# Sequence changes in a minibinder against a Sortilin N-terminal domain-containing protein from Poribacteria bacterium

Target sequence: MIGCRVDKLTPDATWALINADIPTGQYRVPMAEHQGTLYTVSVDEALASEDGGETWNTLGTRPKGTANGLIVTTAIQKHDPKAPVTLYLALQEKGIFRSTDVGQHWTPL

Starting binder sequence: HKMTLKEYIEKIEKRLEEAKEKDPEAYKENPKEFRAEPLDIQDLGVESDSKFLPGEFRQMVQMVLSASPDERNIKAFLEFLKDIDKLEQ

Modelled complex:
């Protein structure tokens, strides 16, 4: 099912929803989509939504800092689409952090 | 022209080494100068054969550059690219 796609919301509406519903401390925060799931960050946490941004679940505590970017990718082989995703979070003046357990723990690259 | 991700990584590493060898004293005095020259990947005109959409790749490049693209951040960017290359195996 593709009913939770970002293109149900305009890009501007998606940003407004993120800023209005999540305490981010930033004017704009990164958002990523991977296999129908949306990912973003709050001031302290990494978050995921499986319903197009209507509700958000906490993935874990994220590294502190201004979030400039977020990328989500499949961790392993093309024959296992259910493998845990890997997240990459870029923080202004702090570099890139990686989580291989879907946002629960982060290590600097 | 299209490069593999591995070829792209190797090209960036080579440019960093060449820049340091060309003027080691300038590198010691102002490492920020080296990040500007070795990391202008848009001048290379390369595309990755990664499974990422082109926008996602450009977004990561912009994140590295906006996060103060000194040599440390270039190395972190290279580690990211190596991770992606490994994941796409």
């Amino acid at each position: 099912m593709i009913g939770c796609r970002v293109d149900k919301l305009t890009p501007d509406a998606t940003w407004a929803l993120i800023n209005a519903d999540i305490p981010t401390g930033q004017y704009r925060v990164p958002m990523a989509e991977h296999q129908g799931t949306l990912y973003t960050v709050s001031v302290d946490e990494a978050l995921a939504s499986e319903d197009g941004g209507e509700t958000w679940n906490t993935l874990g505590t994220r590294p502190k800092g201004t979030a400039n970017g977020l990328i989500v990718t499949t961790a392993i082989q093309k024959h296992d689409p259910k493998a845990p995703v890997t997240l990459y979070l870029a923080l202004q003046e702090k570099g890139i952090f990686r989580s291989t357990d879907v946002g629960q723990h982060w290590t600097p690259l | 022209h299209k490069m593999t991700l591995k070829e792209y990584i190797e090209k960036i590493e080579k440019r960093l080494e060449e820049a340091k060898e060309k003027d080691p004293e300038a590198y010691k005095e102002n490492p920020k100068e080296f990040r500007a020259e070795p990391l202008d990947i848009q001048d290379l005109g390369v595309e990755s054969d990664s499974k990422f959409l082109p926008g996602e790749f450009r977004q990561m490049v912009q994140m590295v550059l906006s996060a103060s693209p000194d040599e440390r951040n270039i190395k972190a960017f290279l580690e990211f690219l190596k991770d992606i290359d490994k994941l796409e195996q």

Every structure and every binding outcome below was computed from modelled interfaces; none was measured.

## 1. Replacements at positions 56, 76 and 83

Trial 1 placed alanine in place of Glu56, glutamine in place of Ala76 and tyrosine in place of Asp83 in the starting design, the first current lead. In the presence of these replacements, predicted binding to the target appeared diminished, and the lead was kept. Glu56, on helix 2, had only grazed the target's Ile71. On helix 3, Ala76 packed against the target's Leu109, while Asp83 packed against Tyr88 and formed a salt bridge with Arg98. The new side chains could not be placed with confidence. A likely contributor is that tyrosine carries no negative charge to pair with Arg98, although the three changes were not separated.

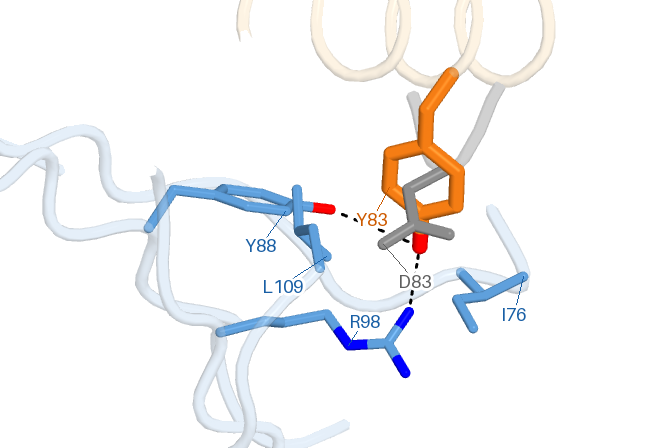
Close-up of tyrosine in place of Asp83, with the old side chain gray, the new one orange and the target's Ile76, Tyr88, Arg98 and Leu109 blue. Each close-up shows one of several predicted models, with close polar atoms joined by dashes; the text counts only contacts that most of the models share.

## 2. Replacements at positions 63, 76 and 84

Trial 2 placed asparagine in place of Met63, methionine in place of Ala76 and histidine in place of Ile84. Together they probably impaired binding, according to the prediction, and the current lead stayed. Met63, on helix 2, had packed against the target's Asn68; Ala76 lay against Leu109; Ile84, on helix 3, made only slight contact with Thr73. The model gave no reliable position for the substitutes. Methionine is much larger than alanine, so crowding near Leu109 may have played a part, but the other two changes could equally be responsible.

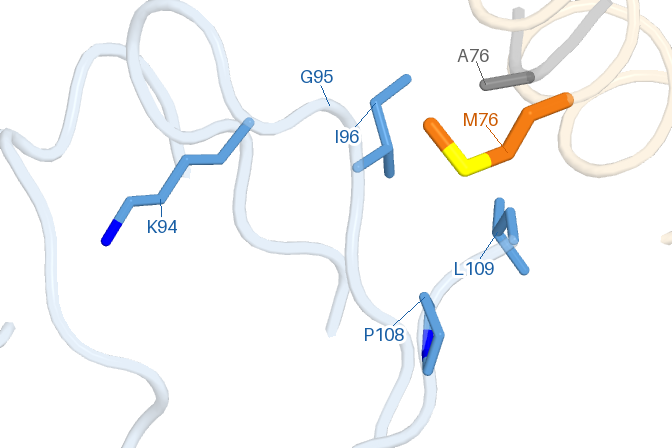
Close-up of methionine in place of Ala76, laid onto the earlier design's pose, with the target's Lys94, Gly95, Ile96, Pro108 and Leu109.

## 3. Replacements at positions 52, 80 and 84

Trial 3 placed tyrosine in place of Phe52, isoleucine in place of Phe80 and serine in place of Ile84. The predicted interface with the target was plausibly less stable, and the current lead was retained. Phe52, in a loop, had packed against the target's Thr73. Phe80, on helix 3, covered both Ile71 and Tyr88, and Ile84 lightly met Thr73. How the replacements would sit remained uncertain. Isoleucine lacks an aromatic ring to set beside Tyr88, which may have weakened that patch; the trial does not isolate the effect.

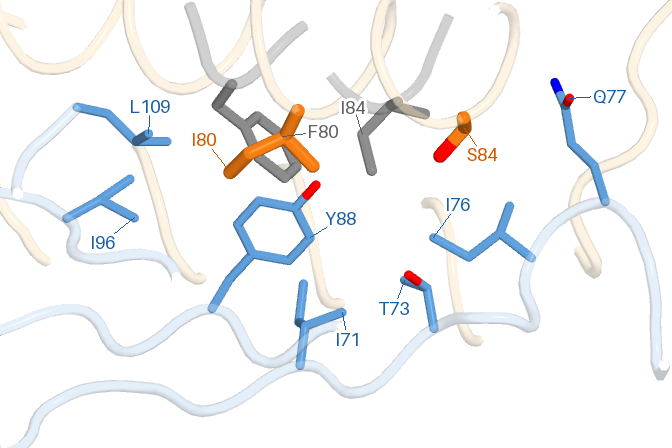
Close-up of isoleucine in place of Phe80 and serine in place of Ile84, with the target's Ile71, Thr73, Ile76, Gln77, Tyr88, Ile96 and Leu109.

## 4. Replacements at positions 52, 73 and 83

Trial 4 placed isoleucine in place of Phe52, threonine in place of Asn73 and isoleucine in place of Asp83. These replacements rendered the binder less potent in the predictions, so the current lead did not change. Phe52 had rested on the target's Thr73, Asn73 on helix 3 had come only marginally near Gly95, and Asp83 had served both Tyr88 and Arg98. The modelled arrangement of the new residues was not trustworthy. Isoleucine is uncharged and cannot form a salt bridge with Arg98, a plausible but unisolated reason for the loss.

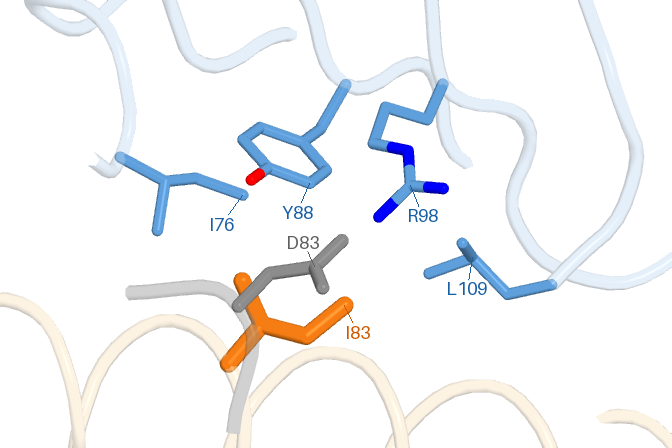
Close-up of isoleucine in place of Asp83, with the target's Ile76, Tyr88, Arg98 and Leu109.

## 5. Replacements at positions 52, 80 and 83

Trial 5 placed leucine in place of Phe52, methionine in place of Phe80 and leucine in place of Asp83. The triple variant — drop; it was predicted to bind the target worse, and the current lead stood. The residues removed had packed against the target's Thr73 (Phe52) and against Ile71 and Tyr88 (Phe80), and had paired with Arg98 (Asp83). No dependable contacts could be assigned to their successors. All three newcomers are nonpolar, and the missing negative charge opposite Arg98 may again have mattered, though the blame cannot be divided.

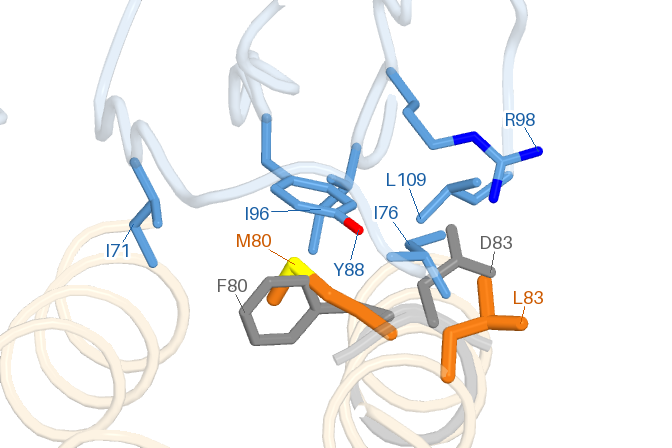
Close-up of methionine in place of Phe80 and leucine in place of Asp83, with the target's Ile71, Ile76, Tyr88, Ile96, Arg98 and Leu109.

## 6. Replacement at position 72

Trial 6 placed lysine in place of Arg72, alone. In the presence of this replacement, predicted binding appeared unaffected, and the current lead was kept. Arg72, on helix 3, had only brushed the target's Glu93; lysine made no lasting contact, and the modelled pose shifted. Both side chains are positively charged, and little contact was at stake, which may be why the exchange cost nothing.

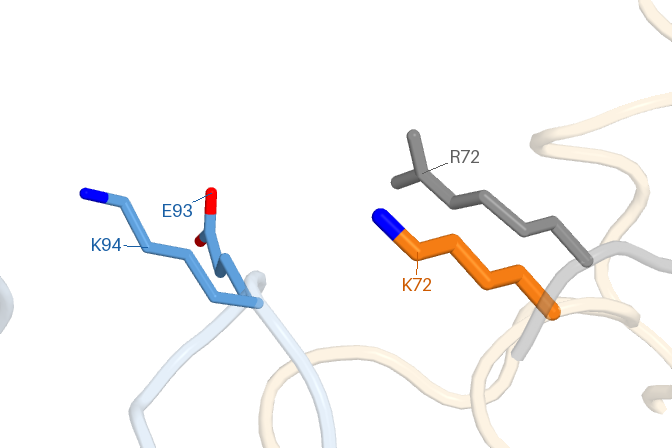
Close-up of lysine in place of Arg72, with the target's Glu93 and Lys94.

## 7. Replacements at positions 83, 84 and 87

Trial 7 placed leucine in place of Asp83, tyrosine in place of Ile84 and methionine in place of Leu87. The combination probably impaired binding, as predicted, and the current lead remained. Asp83 had held its salt bridge with the target's Arg98 and its packing on Tyr88. Farther along helix 3, Leu87 packed against Thr73, which Ile84 touched only lightly. The altered side chains had no well-defined placement. Methionine is nonpolar like leucine, so the lost charge at position 83 seems the likelier problem, but this is not settled.

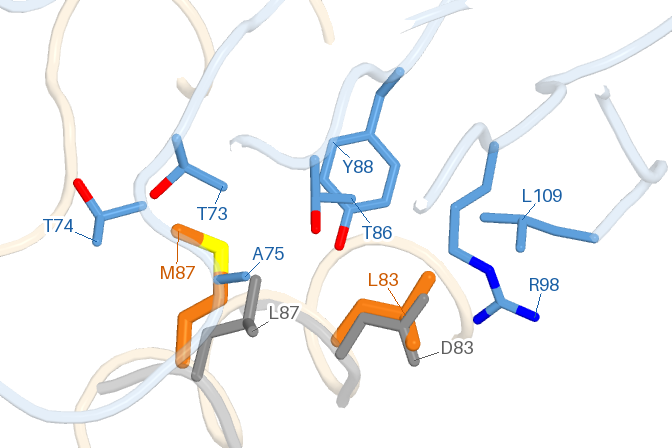
Close-up of methionine in place of Leu87 and leucine in place of Asp83, laid onto the earlier design's pose, with the target's Thr73, Thr74, Ala75, Thr86, Tyr88, Arg98 and Leu109.

## 8. Replacements at positions 67, 77 and 83

Trial 8 placed glycine in place of Ala67, leucine in place of Phe77 and asparagine in place of Asp83. The interface with the target was plausibly less stable by prediction, and the current lead was not replaced. Ala67, in a loop, had no lasting contact with the target; Phe77, on helix 3, skimmed Ile96; Asp83 engaged Tyr88 and Arg98. The model was unsure of the new contacts. Asparagine is close to aspartate in size but has no charge, so a weakened attraction to Arg98 is one possible reason among the three changes.

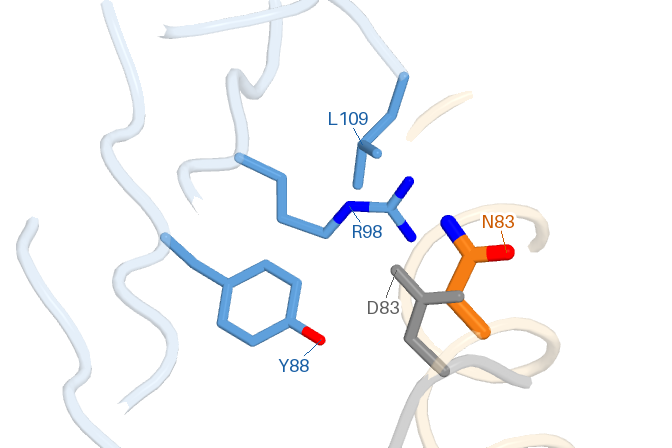
Close-up of asparagine in place of Asp83, with the target's Tyr88, Arg98 and Leu109.

## 9. Replacement at position 67

Trial 9 placed proline in place of Ala67, alone. It rendered the binder more potent at binding the target, according to the prediction, and this variant became the current lead. Neither alanine nor proline at this loop position held a steady contact with the target, but the whole modelled pose shifted. Direct contacts therefore do not explain the gain. Proline restricts the backbone, so a firmer loop is a possible, indirect cause.

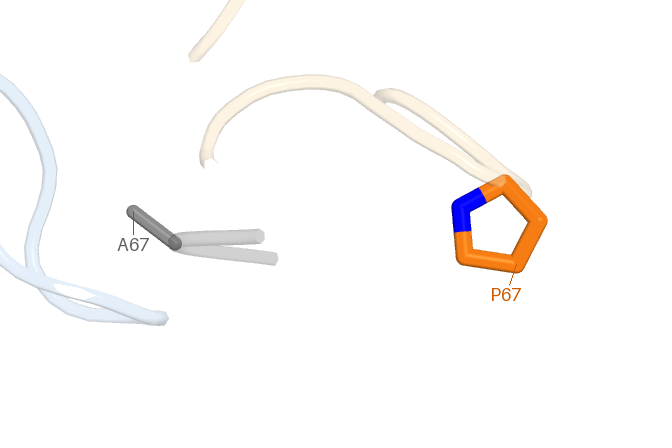
Close-up of proline in place of Ala67, with the old binder laid onto the new pose and no target residue close enough to be drawn.

## 10. Replacements at positions 52, 55 and 57

Trial 10 placed isoleucine in place of Phe52, phenylalanine in place of Gly55 and tryptophan in place of Phe57. The triple variant — no gain, no loss, as predicted; the current lead was kept. Phe52 had packed against the target's Thr73 and Phe57, on helix 2, against Ile71, whereas Gly55 had no steady contact. None of the three new residues held one either. Two hydrophobic contacts thus disappeared without a net predicted cost, and the contacts do not show what compensated.

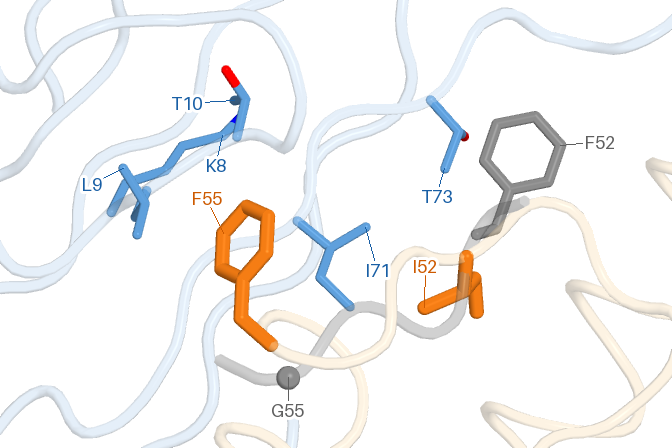
Close-up of phenylalanine in place of Gly55 and isoleucine in place of Phe52, with the target's Lys8, Leu9, Thr10, Ile71 and Thr73.

## 11. Replacements at positions 57, 77 and 87

Trial 11 placed tyrosine in place of Phe57, tyrosine in place of Phe77 and lysine in place of Leu87. With these replacements present, predicted binding appeared diminished, and the current lead stayed. Phe57 had packed against the target's Ile71, Phe77 had lightly met Ile96, and Leu87 had packed against both Thr73 and Ile76. The fate of these contacts could not be modelled reliably. Lysine brings a positive charge to a spot where leucine had met nonpolar Ile76, which may have been unfavorable, though the tyrosines may have contributed.

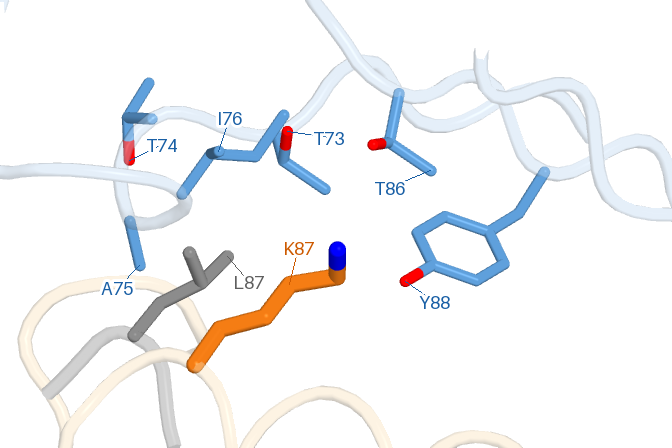
Close-up of lysine in place of Leu87, with the target's Thr73, Thr74, Ala75, Ile76, Thr86 and Tyr88.

## 12. Replacements at positions 56, 87, 88 and 89

Trial 12 placed tryptophan in place of Glu56, lysine in place of Leu87, tryptophan in place of Glu88 and tryptophan in place of Gln89. This set probably impaired binding, by prediction, and the current lead held. Glu56 had packed against the target's Arg5, Leu87 against Thr73 and Ile76, and Glu88 had barely reached Lys78. Gln89, in the terminal loop, had bonded to Lys78 through its own backbone. The replacements had no settled position. Two acidic residues near basic target residues were lost, a possible reason that cannot be separated from the change at Leu87.

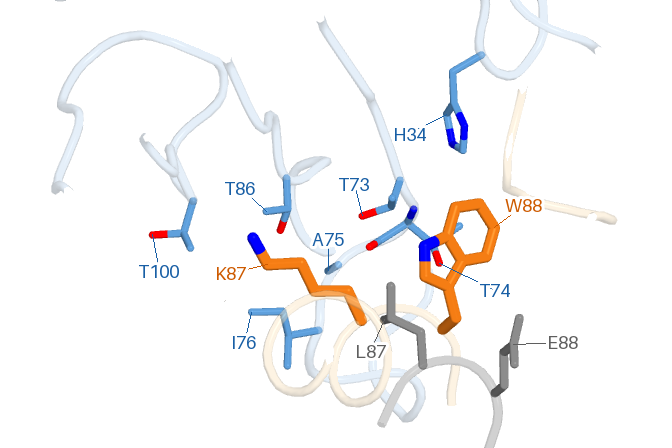
Close-up of lysine in place of Leu87 and tryptophan in place of Glu88, laid onto the earlier design's pose, with the target's His34, Thr73, Thr74, Ala75, Ile76, Thr86 and Thr100.

## 13. Replacements at positions 80, 83 and 87

Trial 13 placed tyrosine in place of Phe80, asparagine in place of Asp83 and methionine in place of Leu87. The predicted interface was plausibly far less stable, a large drop, and the current lead was retained. Phe80 had packed against the target's Ile71, Tyr88 and Ile96; Asp83 had a hydrogen bond to Tyr88 as well as its salt bridge with Arg98; Leu87 covered Thr73 and Ile76. No trustworthy contacts emerged for the new trio. Three well-used positions changed at once, and the loss of charge beside Arg98 is only one likely component.

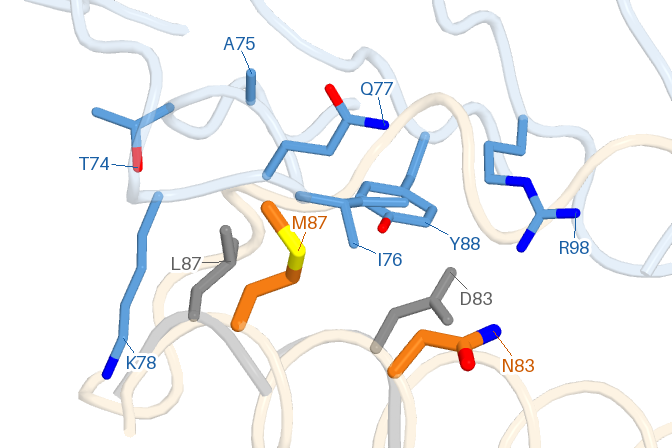
Close-up of methionine in place of Leu87 and asparagine in place of Asp83, laid onto the earlier design's pose, with the target's Thr74, Ala75, Ile76, Gln77, Lys78, Tyr88 and Arg98.

## 14. Replacements at positions 52, 64 and 76

Trial 14 placed tyrosine in place of Phe52, leucine in place of Val64 and serine in place of Ala76. Together they rendered the binder more potent in the predictions, and this variant became the current lead. Tyrosine 52 touched the target's Ile71, Thr73 and Thr74 only lightly, where phenylalanine had packed on Thr73. On helix 2, valine had packed on Ala90 and Gly95; leucine packed on Gly95 and Ile96. Serine 76 exchanged packing on Leu109 for packing on Gly95 and a side-chain hydrogen bond to the backbone of Ile96. Serine is small and polar, which may suit that backbone, but the gain belongs to the set.

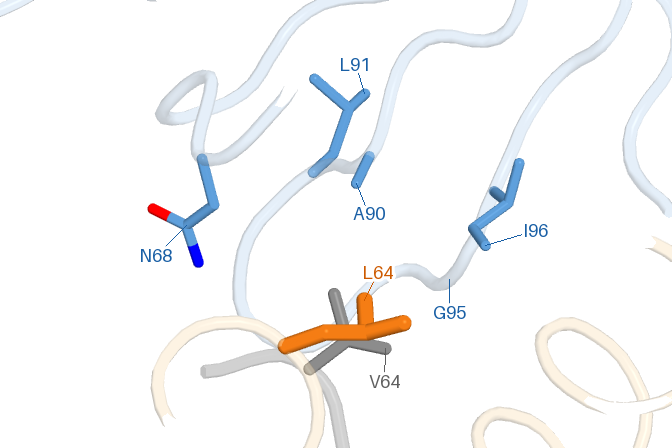
Close-up of leucine in place of Val64, with the target's Asn68, Ala90, Leu91, Gly95 and Ile96.

## 15. Replacements at positions 24, 53 and 61

Trial 15 placed glutamate in place of Pro24, tyrosine in place of Leu53 and tyrosine in place of Val61. The triple variant — keeper; it was predicted to bind the target better and became the current lead. Position 24 on helix 1 and position 61 on helix 2 had no steady target contact before or after. Leu53, in the loop, had grazed the target's Ile71, and its tyrosine held nothing steadily. Elsewhere, Tyr52 now packed on Ile71, and Met60 on Leu70 and Tyr88. The benefit may be indirect, through these neighbors, but its source among the three changes is unclear.

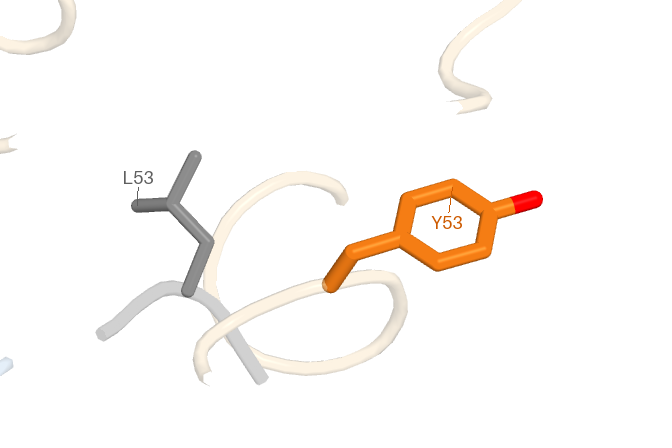
Close-up of tyrosine in place of Leu53, with the old binder laid onto the new pose and no target residue close enough to be drawn.

## 16. Replacements at positions 57, 63, 77 and 86

Trial 16 placed isoleucine in place of Phe57, alanine in place of Met63, tyrosine in place of Phe77 and glutamate in place of Lys86. In the presence of these replacements, predicted binding appeared enhanced, and the variant became the current lead. Position 57 had no steady contact either way. Alanine 63 kept packing on the target's Asn68 but gave up Ala90, Gly95 and Ile96, and tyrosine 77 met Ile96 more lightly than phenylalanine had. Glu86 gained a backbone hydrogen bond to Lys78, as did Gln89. Tyr53 now packed on Thr73 and bonded through its side chain to the backbone of Thr74, while Tyr52 lost Ile71 and Met60 lost Gly69 and Leu70. Removing a positive charge near Lys78 may have helped, but no single change can be credited.

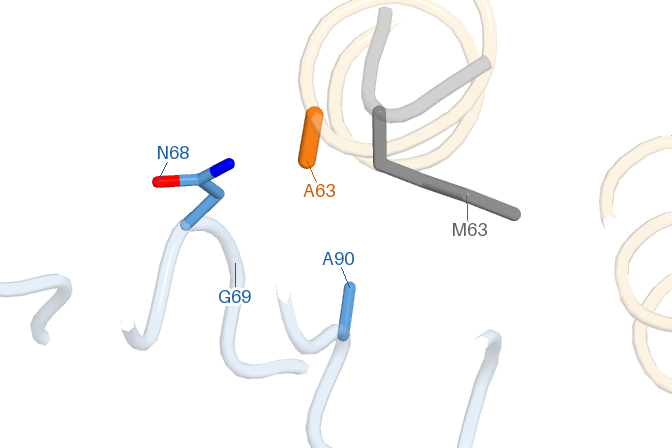
Close-up of alanine in place of Met63, with the old binder laid onto the new pose and the target's Asn68, Gly69 and Ala90.

## The best design

The variant from trial 16 was the best overall, predicted to bind far better than the starting design, with a confidently modelled interface.

Final binder sequence: HKMTLKEYIEKIEKRLEEAKEKDEEAYKENPKEFRAEPLDIQDLGVESDSKYYPGEIRQMYQALLSPSPDERNIKSYLEFLKDIDELEQ

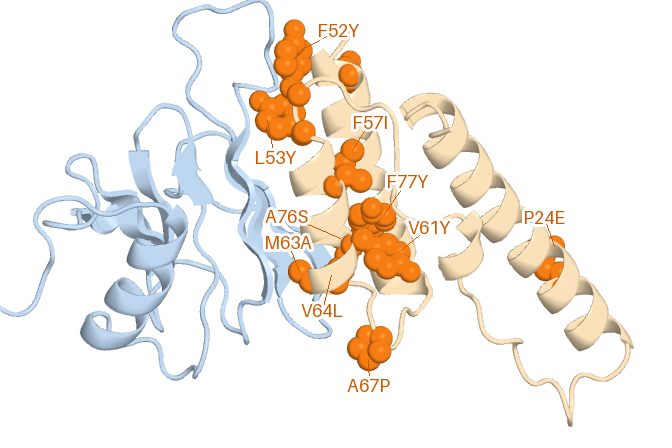
The whole final complex, with the target pale blue, the binder pale orange and the side chains that differ from the start shown as orange spheres.

## What this target wants from a binder

The predictions favor an acidic residue at position 83, facing the target's Arg98 and Tyr88. Tyrosine, isoleucine, leucine and asparagine there all appeared in weaker variants, always alongside other changes. They also favor phenylalanine at 80, against Ile71, Tyr88 and Ile96; isoleucine, methionine and tyrosine fared worse, again only in combinations. Leucine at 87 suits Thr73, while lysine and methionine appeared only in losing sets.

Helix 2 supplies a nonpolar surface: Met60, never varied, meets Ile71, Tyr88 and Ile96, and leucine at 64 meets Gly95 and Ile96. Position 63 accepted a small alanine within a winning set, whereas asparagine was in a losing one. Position 76 seems to want a small side chain: serine, bonded to the backbone of Ile96 and Leu109, came with a gain, and the bulkier glutamine and methionine with losses. Nearby, Arg72 and Asn73 bond through their side chains to the backbone of Glu93 and Gly95. Lysine at 72 was tolerated earlier, before that bond was modelled.

In the loop, tyrosine at 53 can reach Thr73 and Thr74. Positions 52 and 57 look more forgiving, since their outcomes varied with the accompanying changes. Proline at 67 is the one helpful replacement tested alone, which shows that a residue away from the interface can matter. Above all, the predictions advise against giving up the charge at 83 or disturbing 80 and 87 along with it.